Q: The target is the sulfocyanin-like C-terminal domain-containing protein from a Gemmatimonadota bacterium, possibly just one domain of it: MRRGGLNGALNFNGFRDGGLTLTVPVGWTVVMHFRNHDGMLPHSAEIIADTHPLPTGPVAPAFPRAFTLRLDQGLISEQTDDLRFIADKGGSYLIFCGVPGHGAAGMWVRFEVSGSVQKPSLAATPAGKP
The binder is a nanobody, numbered straight along its chain: EVQLQASGGGFVQPGGSLRLSCAASGYTYRPLLMGWFRQAPGKEREFVSAIFTFGPGYTYYADSVKGRFTISRDNSKNTVYLQMNSLRAEDTATYYCAPSYLYTEDNYKAGYDYWGQGTQVTVSS

A model of the two together, with the target as the first chain:
Amino acid sequence: MRRGGLNGALNFNGFRDGGLTLTVPVGWTVVMHFRNHDGMLPHSAEIIADTHPLPTGPVAPAFPRAFTLRLDQGLISEQTDDLRFIADKGGSYLIFCGVPGHGAAGMWVRFEVSGSVQKPSLAATPAGKP
Amino acid sequence: EVQLQASGGGFVQPGGSLRLSCAASGYTYRPLLMGWFRQAPGKEREFVSAIFTFGPGYTYYADSVKGRFTISRDNSKNTVYLQMNSLRAEDTATYYCAPSYLYTEDNYKAGYDYWGQGTQVTVSS
């Protein structure tokens, strides 16, 4: 679903619709520092299972504590929070905005937990591939 | 097709300064990093500096330029800069910019596959 004039605000660091993949080794402690730099919309973040269809609002995170405060309502401009969790289950996940409608409108990127890598990586990937 | 335009080169005396610019367009995907490289005649192209295109904009520098060169970006202009201070004769080279779409700790100097025209920097008395 498209929100009029808002697709430029529905992204993580300018990436959306799976245009970025973060890969971490299984068993690593992950700390993600979240800051809402959007002057207009509230945003949040959580790690969720890579399932379809995409949720329309917040769901249980895939790892304990893998979400920001105000997951449903969002953090407003310049507010910060951390996600802190142990990536102890291999698989494909999403970094997903839990504010209703945002994730389904494309505010998500990919998060992979891999038993076959020794170091984390970032890759720019084609948008829209689940 | 990605288009990369490096500019701002010139002749300068030792100890002088220059500021290079790299304007980029035509991306299919947003790059993760923008990097500066240089090549002197008869030598291999070498890494100079890199910056992330997002977030706080973490930077990397070759040891030979740390403390003298500063990389920066202007997201509104899709442009990356290299401020070069305290220039030395050994900084004489053609300077190139390039995007990268993959990052690991071991690989921030590699993966730069698209090169534009370079800009010449000549440091001589």
Where on the target does it sit?

A: On a patch built from the target's Asn13 and Phe15 and the stretch from Lys119 to Pro126. From the binder's CDR1, Tyr29 packs on Pro126, Leu32 covers Phe15 and Leu122 to Ala124, and Arg30 reaches Asn13 and Phe15. Phe54 in CDR2 also packs on Asn13 and Phe15. In CDR3, the backbones of Tyr101 and Tyr103 hydrogen-bond with those of Ala124 and Leu122, while Asp106 forms a salt bridge with Lys119. None of these nanobodies has been made or tested: the structures and the effects on binding are all computed.

Q: Take this design as the reference. Should p.Tyr29Asn with p.Leu32Ile, both in CDR1, be considered a gain-of-binding variant?

A: Yes, it is predicted to gain binding, so both changes join the reference. Tyr29's packing on Pro126 gives way to a hydrogen bond from the Asn29 side chain to the backbone of Thr125. Ile32 keeps Leu122, Ala123 and Ala124 but trades Phe15 for Leu20. Polar Asn probably suits exposed backbone, though the two changes were not separated.

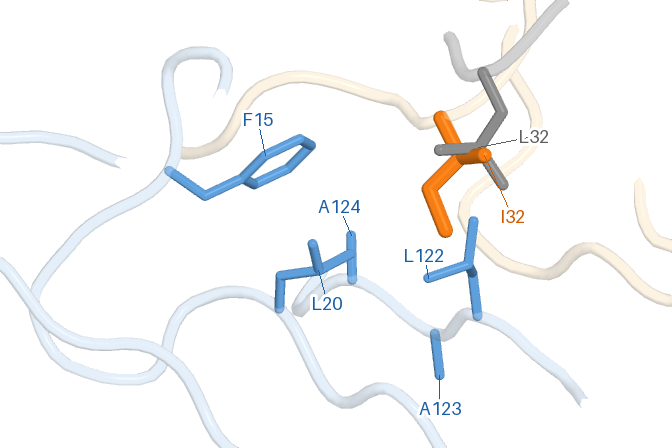
Close-up of p.Leu32Ile, with the old side chain in gray, the new one in orange and the target's Phe15, Leu20, Leu122, Ala123 and Ala124 in blue. Only one of the repeated predictions is pictured each time, with dashes for its possible hydrogen bonds; the description keeps to bonds found in a majority of the models.

Q: Where does the variant with p.Gly26Glu, p.Asn29Ser and p.Tyr103Leu stand relative to the reference in terms of binding the target?

A: Behind it, by prediction, so the reference stays. Residue 26 in CDR1 has no steady target contact before or after. Ser29 loses the hydrogen bond to Thr125, perhaps because it is shorter than Asn. In CDR3, Leu103 keeps the backbone bond with Leu122 but not Tyr103's packing on it. New contacts with Lys119 and Pro120 don't make up the difference, and the blame can't be divided.

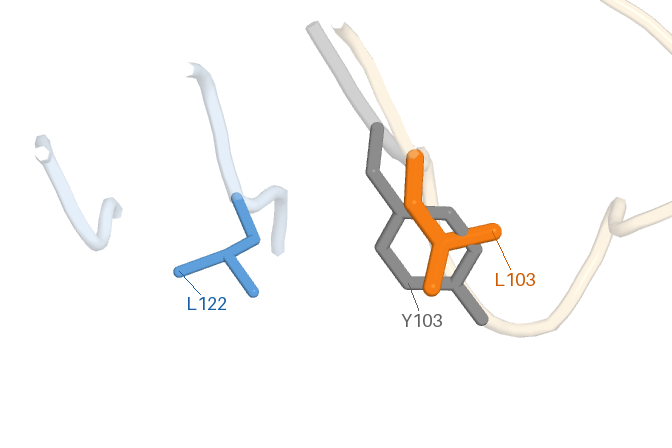
Close-up of p.Tyr103Leu beside the target's Leu122.

Q: How would you describe the impact of p.Tyr101Trp, p.Leu102Val and p.Glu105Leu, all in CDR3, on binding?

A: Strongly positive, most likely, and all three are carried forward. Trp101 keeps Tyr101's packing on Ala124, Thr125 and Pro126, along with its backbone bond to Ala124. Val102 only grazes Leu122 and Ala123, where Leu102 packed on Ala123. Glu105 had little more than a glancing touch on Lys119; Leu105 packs on Lys119 and Pro120, and its backbone bonds with Pro120. A greasy side chain plausibly suits Pro120 better than a charged one, but the gain belongs to the trio.

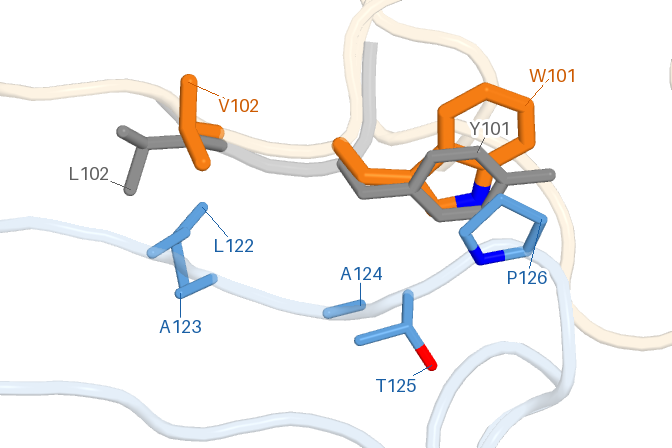
Close-up of p.Tyr101Trp and p.Leu102Val with the target's Leu122, Ala123, Ala124, Thr125 and Pro126.

Q: Explain how p.Thr28Asp plus p.Tyr103Gly changes binding to the target.

A: It is predicted to erode binding badly, so neither change is kept. In the reference, Thr28 in CDR1 bonds through its backbone to Pro126 and through its side chain to the backbone of Ala127, while Tyr103's backbone pairs with Leu122. The model finds no reliable placement for the variant, so its new contacts can't be read. One change adds a negative charge and the other removes a whole side chain; either could be responsible.

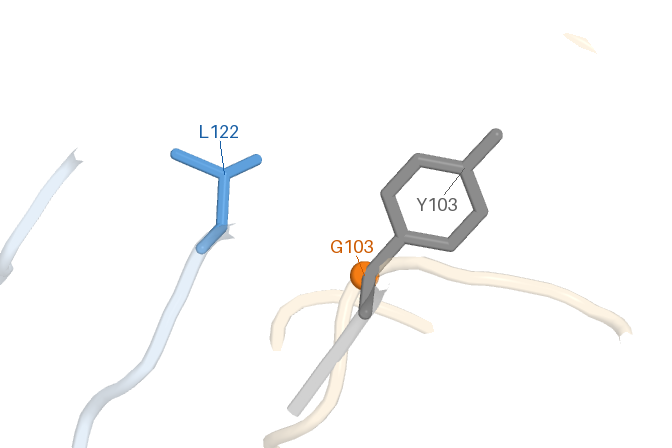
Close-up of p.Tyr103Gly, laid onto the earlier design's pose, near the target's Leu122.

Q: In a hypothetical where the reference acquires p.Tyr27Phe in CDR1, which direction would binding move?

A: Downward, most likely, and the reference keeps Tyr27. Tyr27 packs on Pro126, whereas Phe27 moves over to Ala127, and the backbone bonds from Thr28 and Asn29 to Pro126 disappear. The two side chains differ only by a hydroxyl, so that polar group seems to matter, though it makes no recorded bond to the target.

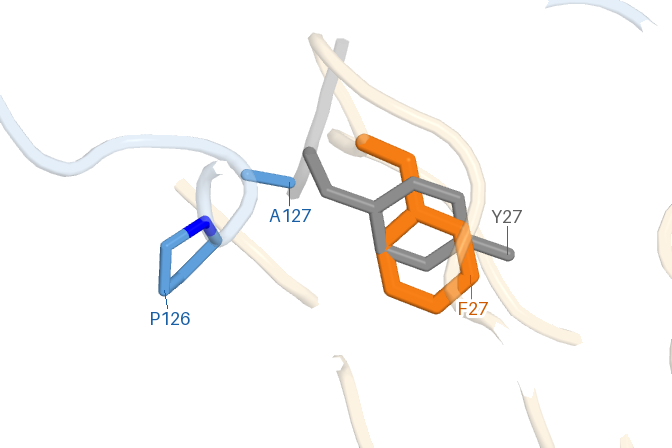
Close-up of p.Tyr27Phe with the target's Pro126 and Ala127.

Q: Claim: the p.Val102Pro variant is a better binder than the reference. Agree or disagree?

A: Disagree; it is predicted to bind far worse, and Val102 stays. Val102 itself only brushes Leu122 and Ala123, but its neighbors, Trp101 and Tyr103, both hold the target through their backbones. Proline's rigid ring probably disturbs that stretch. The variant gets no trustworthy pose, so this remains an inference.

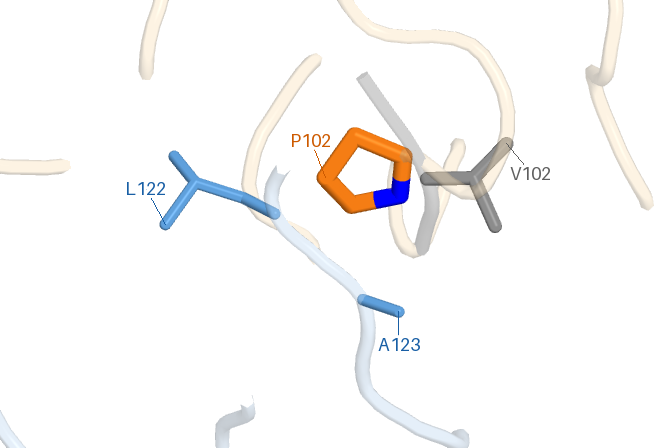
Close-up of p.Val102Pro, laid onto the earlier design's pose, near the target's Leu122 and Ala123.

Q: Should p.Arg30Lys in CDR1 be considered a gain-of-binding variant?

A: No, binding is predicted to be neutral, and the reference keeps Arg30. Either side chain hydrogen-bonds to the backbone of Asn13 and packs on Phe15. Both are long and positively charged, which likely explains why they are interchangeable here.

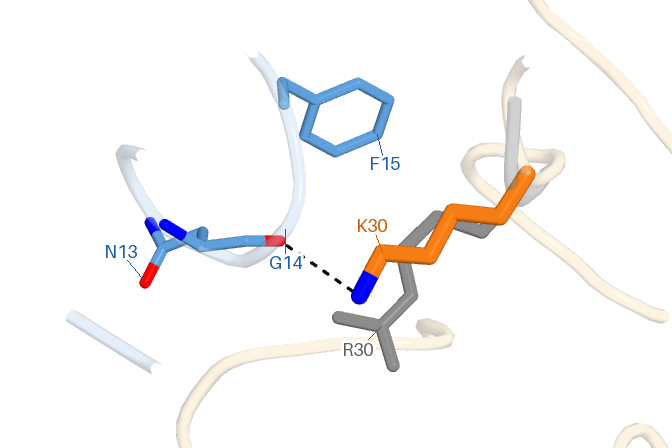
Close-up of p.Arg30Lys with the target's Asn13, Gly14 and Phe15.

Q: Where does the p.Phe54His variant, changed in CDR2, stand relative to the reference?

A: Far behind it, by prediction, so Phe54 remains. Phe54 packs on both Asn13 and Phe15. His54 gains a hydrogen bond to Asn13's backbone but gives up Phe15, and the backbone bonds from Thr28 and Asn29 to Pro126 are lost as well. A more polar ring is probably a poor partner for Phe15.

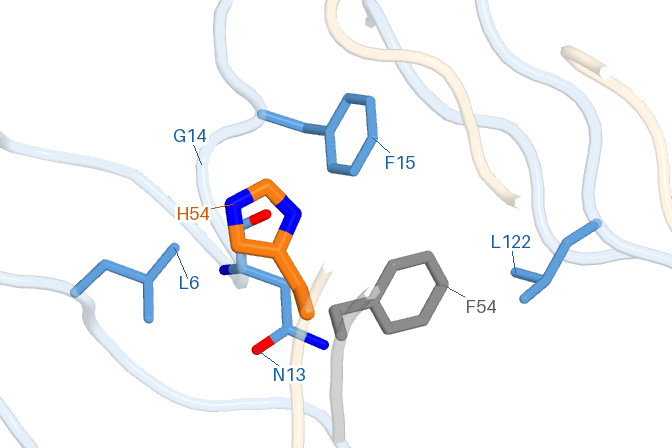
Close-up of p.Phe54His with the target's Leu6, Asn13, Gly14, Phe15 and Leu122.

Q: How would you describe the impact of p.Tyr58Asp, also in CDR2, on binding?

A: Positive, most likely, and Asp58 enters the reference. Neither Tyr58 nor Asp58 has a steady contact with the target. The one recorded gain is elsewhere: Trp101's side chain now hydrogen-bonds to the backbone of Thr125. The contacts don't show how residue 58 would bring that about.

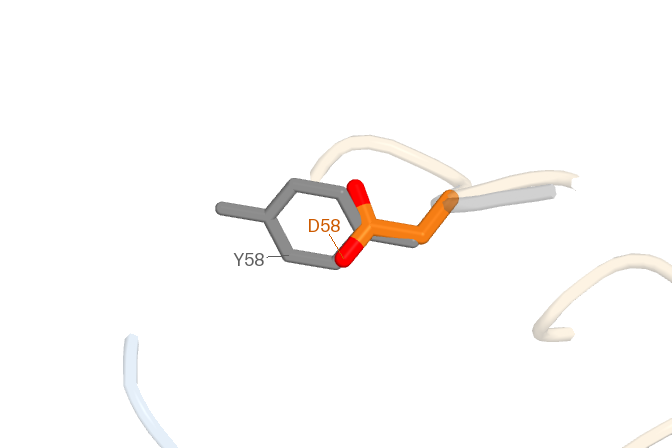
Close-up of p.Tyr58Asp, with no target residue close enough to be drawn.

Q: Explain how p.Leu105Ile in CDR3 changes binding to the target.

A: It is predicted to erode binding, so Leu105 stays. Ile105 retains the packing on Lys119 and Pro120 and the backbone bond with Pro120. What goes missing is Trp101's side-chain bond to Thr125. The two residues are equally large and greasy and differ only in branching, so the contacts leave the drop largely unexplained.

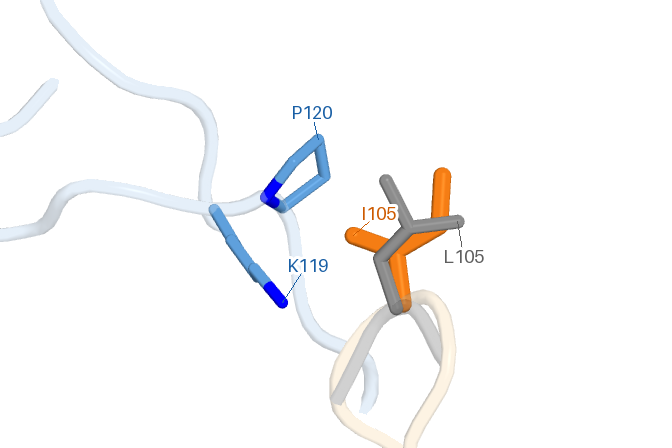
Close-up of p.Leu105Ile with the target's Lys119 and Pro120.

Q: In a hypothetical where the reference acquires p.Tyr27Lys and p.Tyr103Gly, which direction would binding move?

A: Sharply downward, most likely, and both tyrosines are retained. Tyr27 packs on Pro126; Tyr103 packs on Leu122 and bonds to it through the backbone. Lysine puts a charge where an aromatic ring sat, and glycine leaves nothing to pack. Both losses look harmful, but the model offers no dependable pose and the pair can't be untangled.

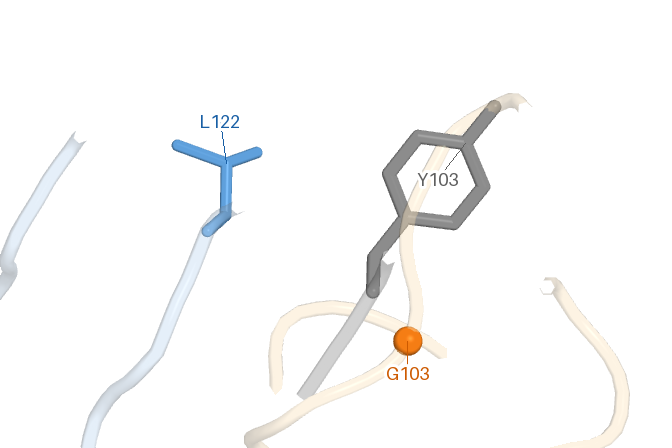
Close-up of p.Tyr103Gly, laid onto the earlier design's pose, near the target's Leu122.

Q: Claim: the p.Asp106Gly variant, changed in CDR3, is a better binder than the reference. Agree or disagree?

A: Disagree; it is predicted to bind worse, and Asp106 is kept. Asp106 now makes only light contact with Lys119, and Gly106 makes none. Tyr103 also stops packing on Leu122, and Asn29 comes off Gly128. Losing a negative charge near a positive lysine is the likeliest reason.

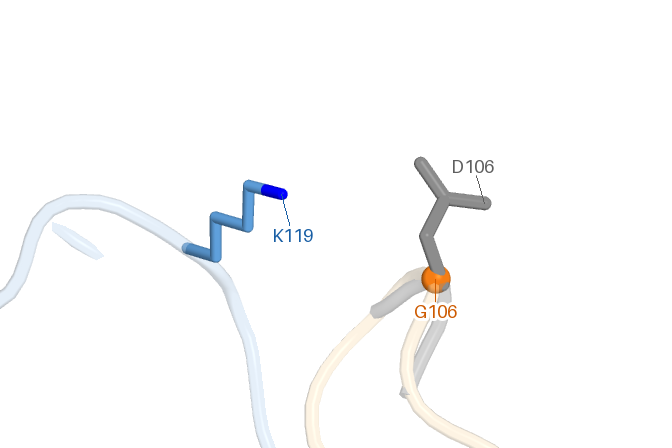
Close-up of p.Asp106Gly near the target's Lys119.

Q: Should p.Phe52Ile in CDR2 with p.Trp101Gly in CDR3 be considered a gain-of-binding variant?

A: No, it is predicted to lose a great deal of binding, so neither change is adopted. Phe52 only skims Leu122, and Ile52 loses even that. Gly101 keeps the backbone bond with Ala124 but none of Trp101's packing on Ala124, Thr125 and Pro126, nor its side-chain bond to Thr125. The whole pose shifts, and Val2 and Tyr27 leave Pro126. Losing the large aromatic probably weighs heavily, though the changes came together.

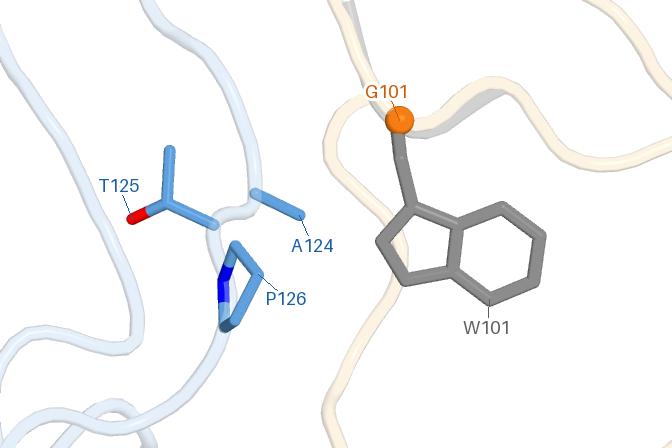
Close-up of p.Trp101Gly with the target's Ala124, Thr125 and Pro126.

Q: Where does the p.Asp106Tyr variant stand relative to the reference?

A: Far behind it, by prediction, and Asp106 stays. Tyr106 has no steady contact with Lys119. Farther away, Val2 and Tyr27 come off Pro126, and Thr28 loses its backbone bond there. Tyrosine removes the negative charge and adds bulk, and either may contribute.

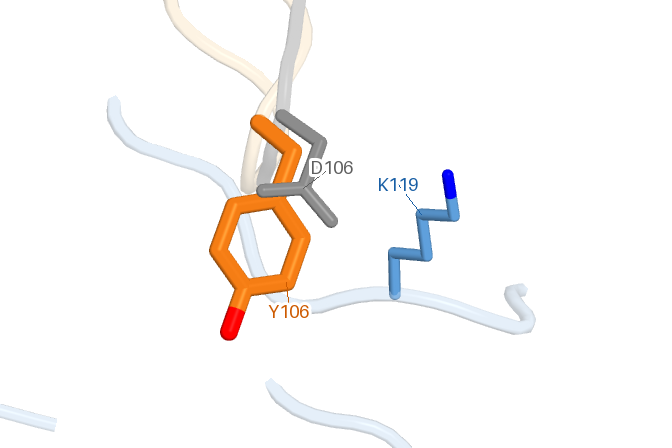
Close-up of p.Asp106Tyr near the target's Lys119.

Q: How would you describe the impact of p.Asn29Ala, p.Phe52Leu and p.Tyr114Lys on binding?

A: Strongly negative, most likely, so the reference is unchanged. Asn29's side chain hydrogen-bonds to the backbones of Gly19 and Thr125, and it packs on Phe15 and Gly128; Ala29 merely packs on Pro126. Leu52 loses the faint touch on Leu122, and Lys114, in CDR3, loses Tyr114's packing on Pro126. Alanine cannot form Asn's side-chain bonds, a likely cost, but the three effects are not separable.

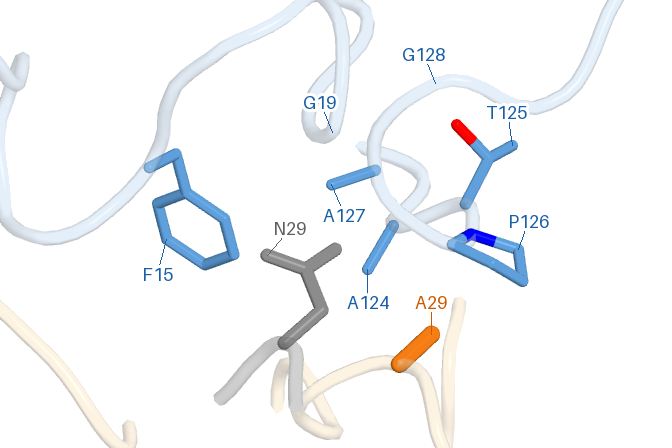
Close-up of p.Asn29Ala with the target's Phe15, Gly19, Ala124, Thr125, Pro126, Ala127 and Gly128.

Q: Explain how p.Phe52Asn, p.Val102Thr and p.Thr104Ser change binding to the target.

A: Together they are predicted to erode it severely, and none is kept. Phe52 and Val102 lightly touch the greasy Leu122, with Val102 also near Ala123, while Thr104 packs on Lys119 and Ser121. Asn and Thr bring polarity to that greasy area, which may hurt. No pose is reliable enough to show more, or to single out one change.

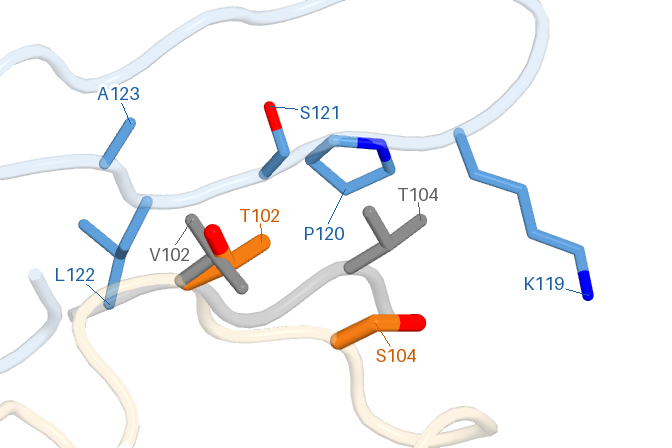
Close-up of p.Val102Thr and p.Thr104Ser, laid onto the earlier design's pose, with the target's Lys119, Pro120, Ser121, Leu122 and Ala123.

Q: In a hypothetical where the reference acquires p.Phe54Tyr in CDR2, which direction would binding move?

A: Sharply downward, most likely, so Phe54 stays. Tyr54 still packs on Asn13 and Phe15, but nearby CDR1 contacts fail: Thr28's side-chain bond to Ala127, Asn29's to Gly19, and Arg30's packing on Phe15. The added hydroxyl is the only difference, so a polar group seems unwelcome here.

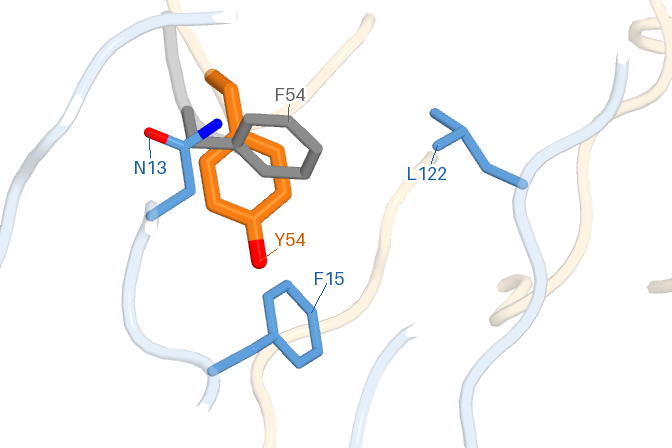
Close-up of p.Phe54Tyr with the target's Asn13, Phe15 and Leu122.

Q: Which design is the overall best, then?

A: The reference as it now stands, carrying p.Tyr29Asn, p.Leu32Ile, p.Tyr58Asp, p.Tyr101Trp, p.Leu102Val and p.Glu105Leu. It is predicted to bind far better than the starting design: EVQLQASGGGFVQPGGSLRLSCAASGYTNRPILMGWFRQAPGKEREFVSAIFTFGPGDTYYADSVKGRFTISRDNSKNTVYLQMNSLRAEDTATYYCAPSWVYTLDNYKAGYDYWGQGTQVTVSS

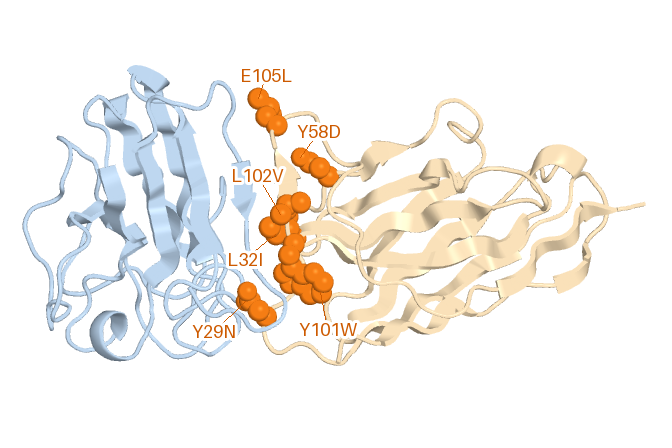
The whole final complex, with the target in pale blue, the binder in pale orange and the side chains that differ from the start as orange spheres.

Q: What does this target want from a binder?

A: The predictions favor a greasy, aromatic surface with a few well-placed polar groups. The clearest evidence comes from changes made alone. Position 54 wants plain Phe against Asn13 and Phe15, since both His and Tyr fare far worse. Position 27 prefers Tyr to Phe beside Pro126. Position 30 accepts Arg or Lys. Position 105 favors Leu over Ile along Lys119 and Pro120, and position 106 favors Asp near Lys119. Proline is best avoided at 102. Asp at 58 helps for reasons the contacts don't reveal.

Other lessons are less certain because changes came together. Trp at 101 looks valuable over Ala124 to Pro126, Asn at 29 for its bonds to target backbone, and Tyr at 103 for covering Leu122. Ile at 32 arrived in a winning pair but was never tested alone. Replacing Phe52 always accompanied a large predicted loss, but never by itself. Whether any of these designs truly binds remains unknown.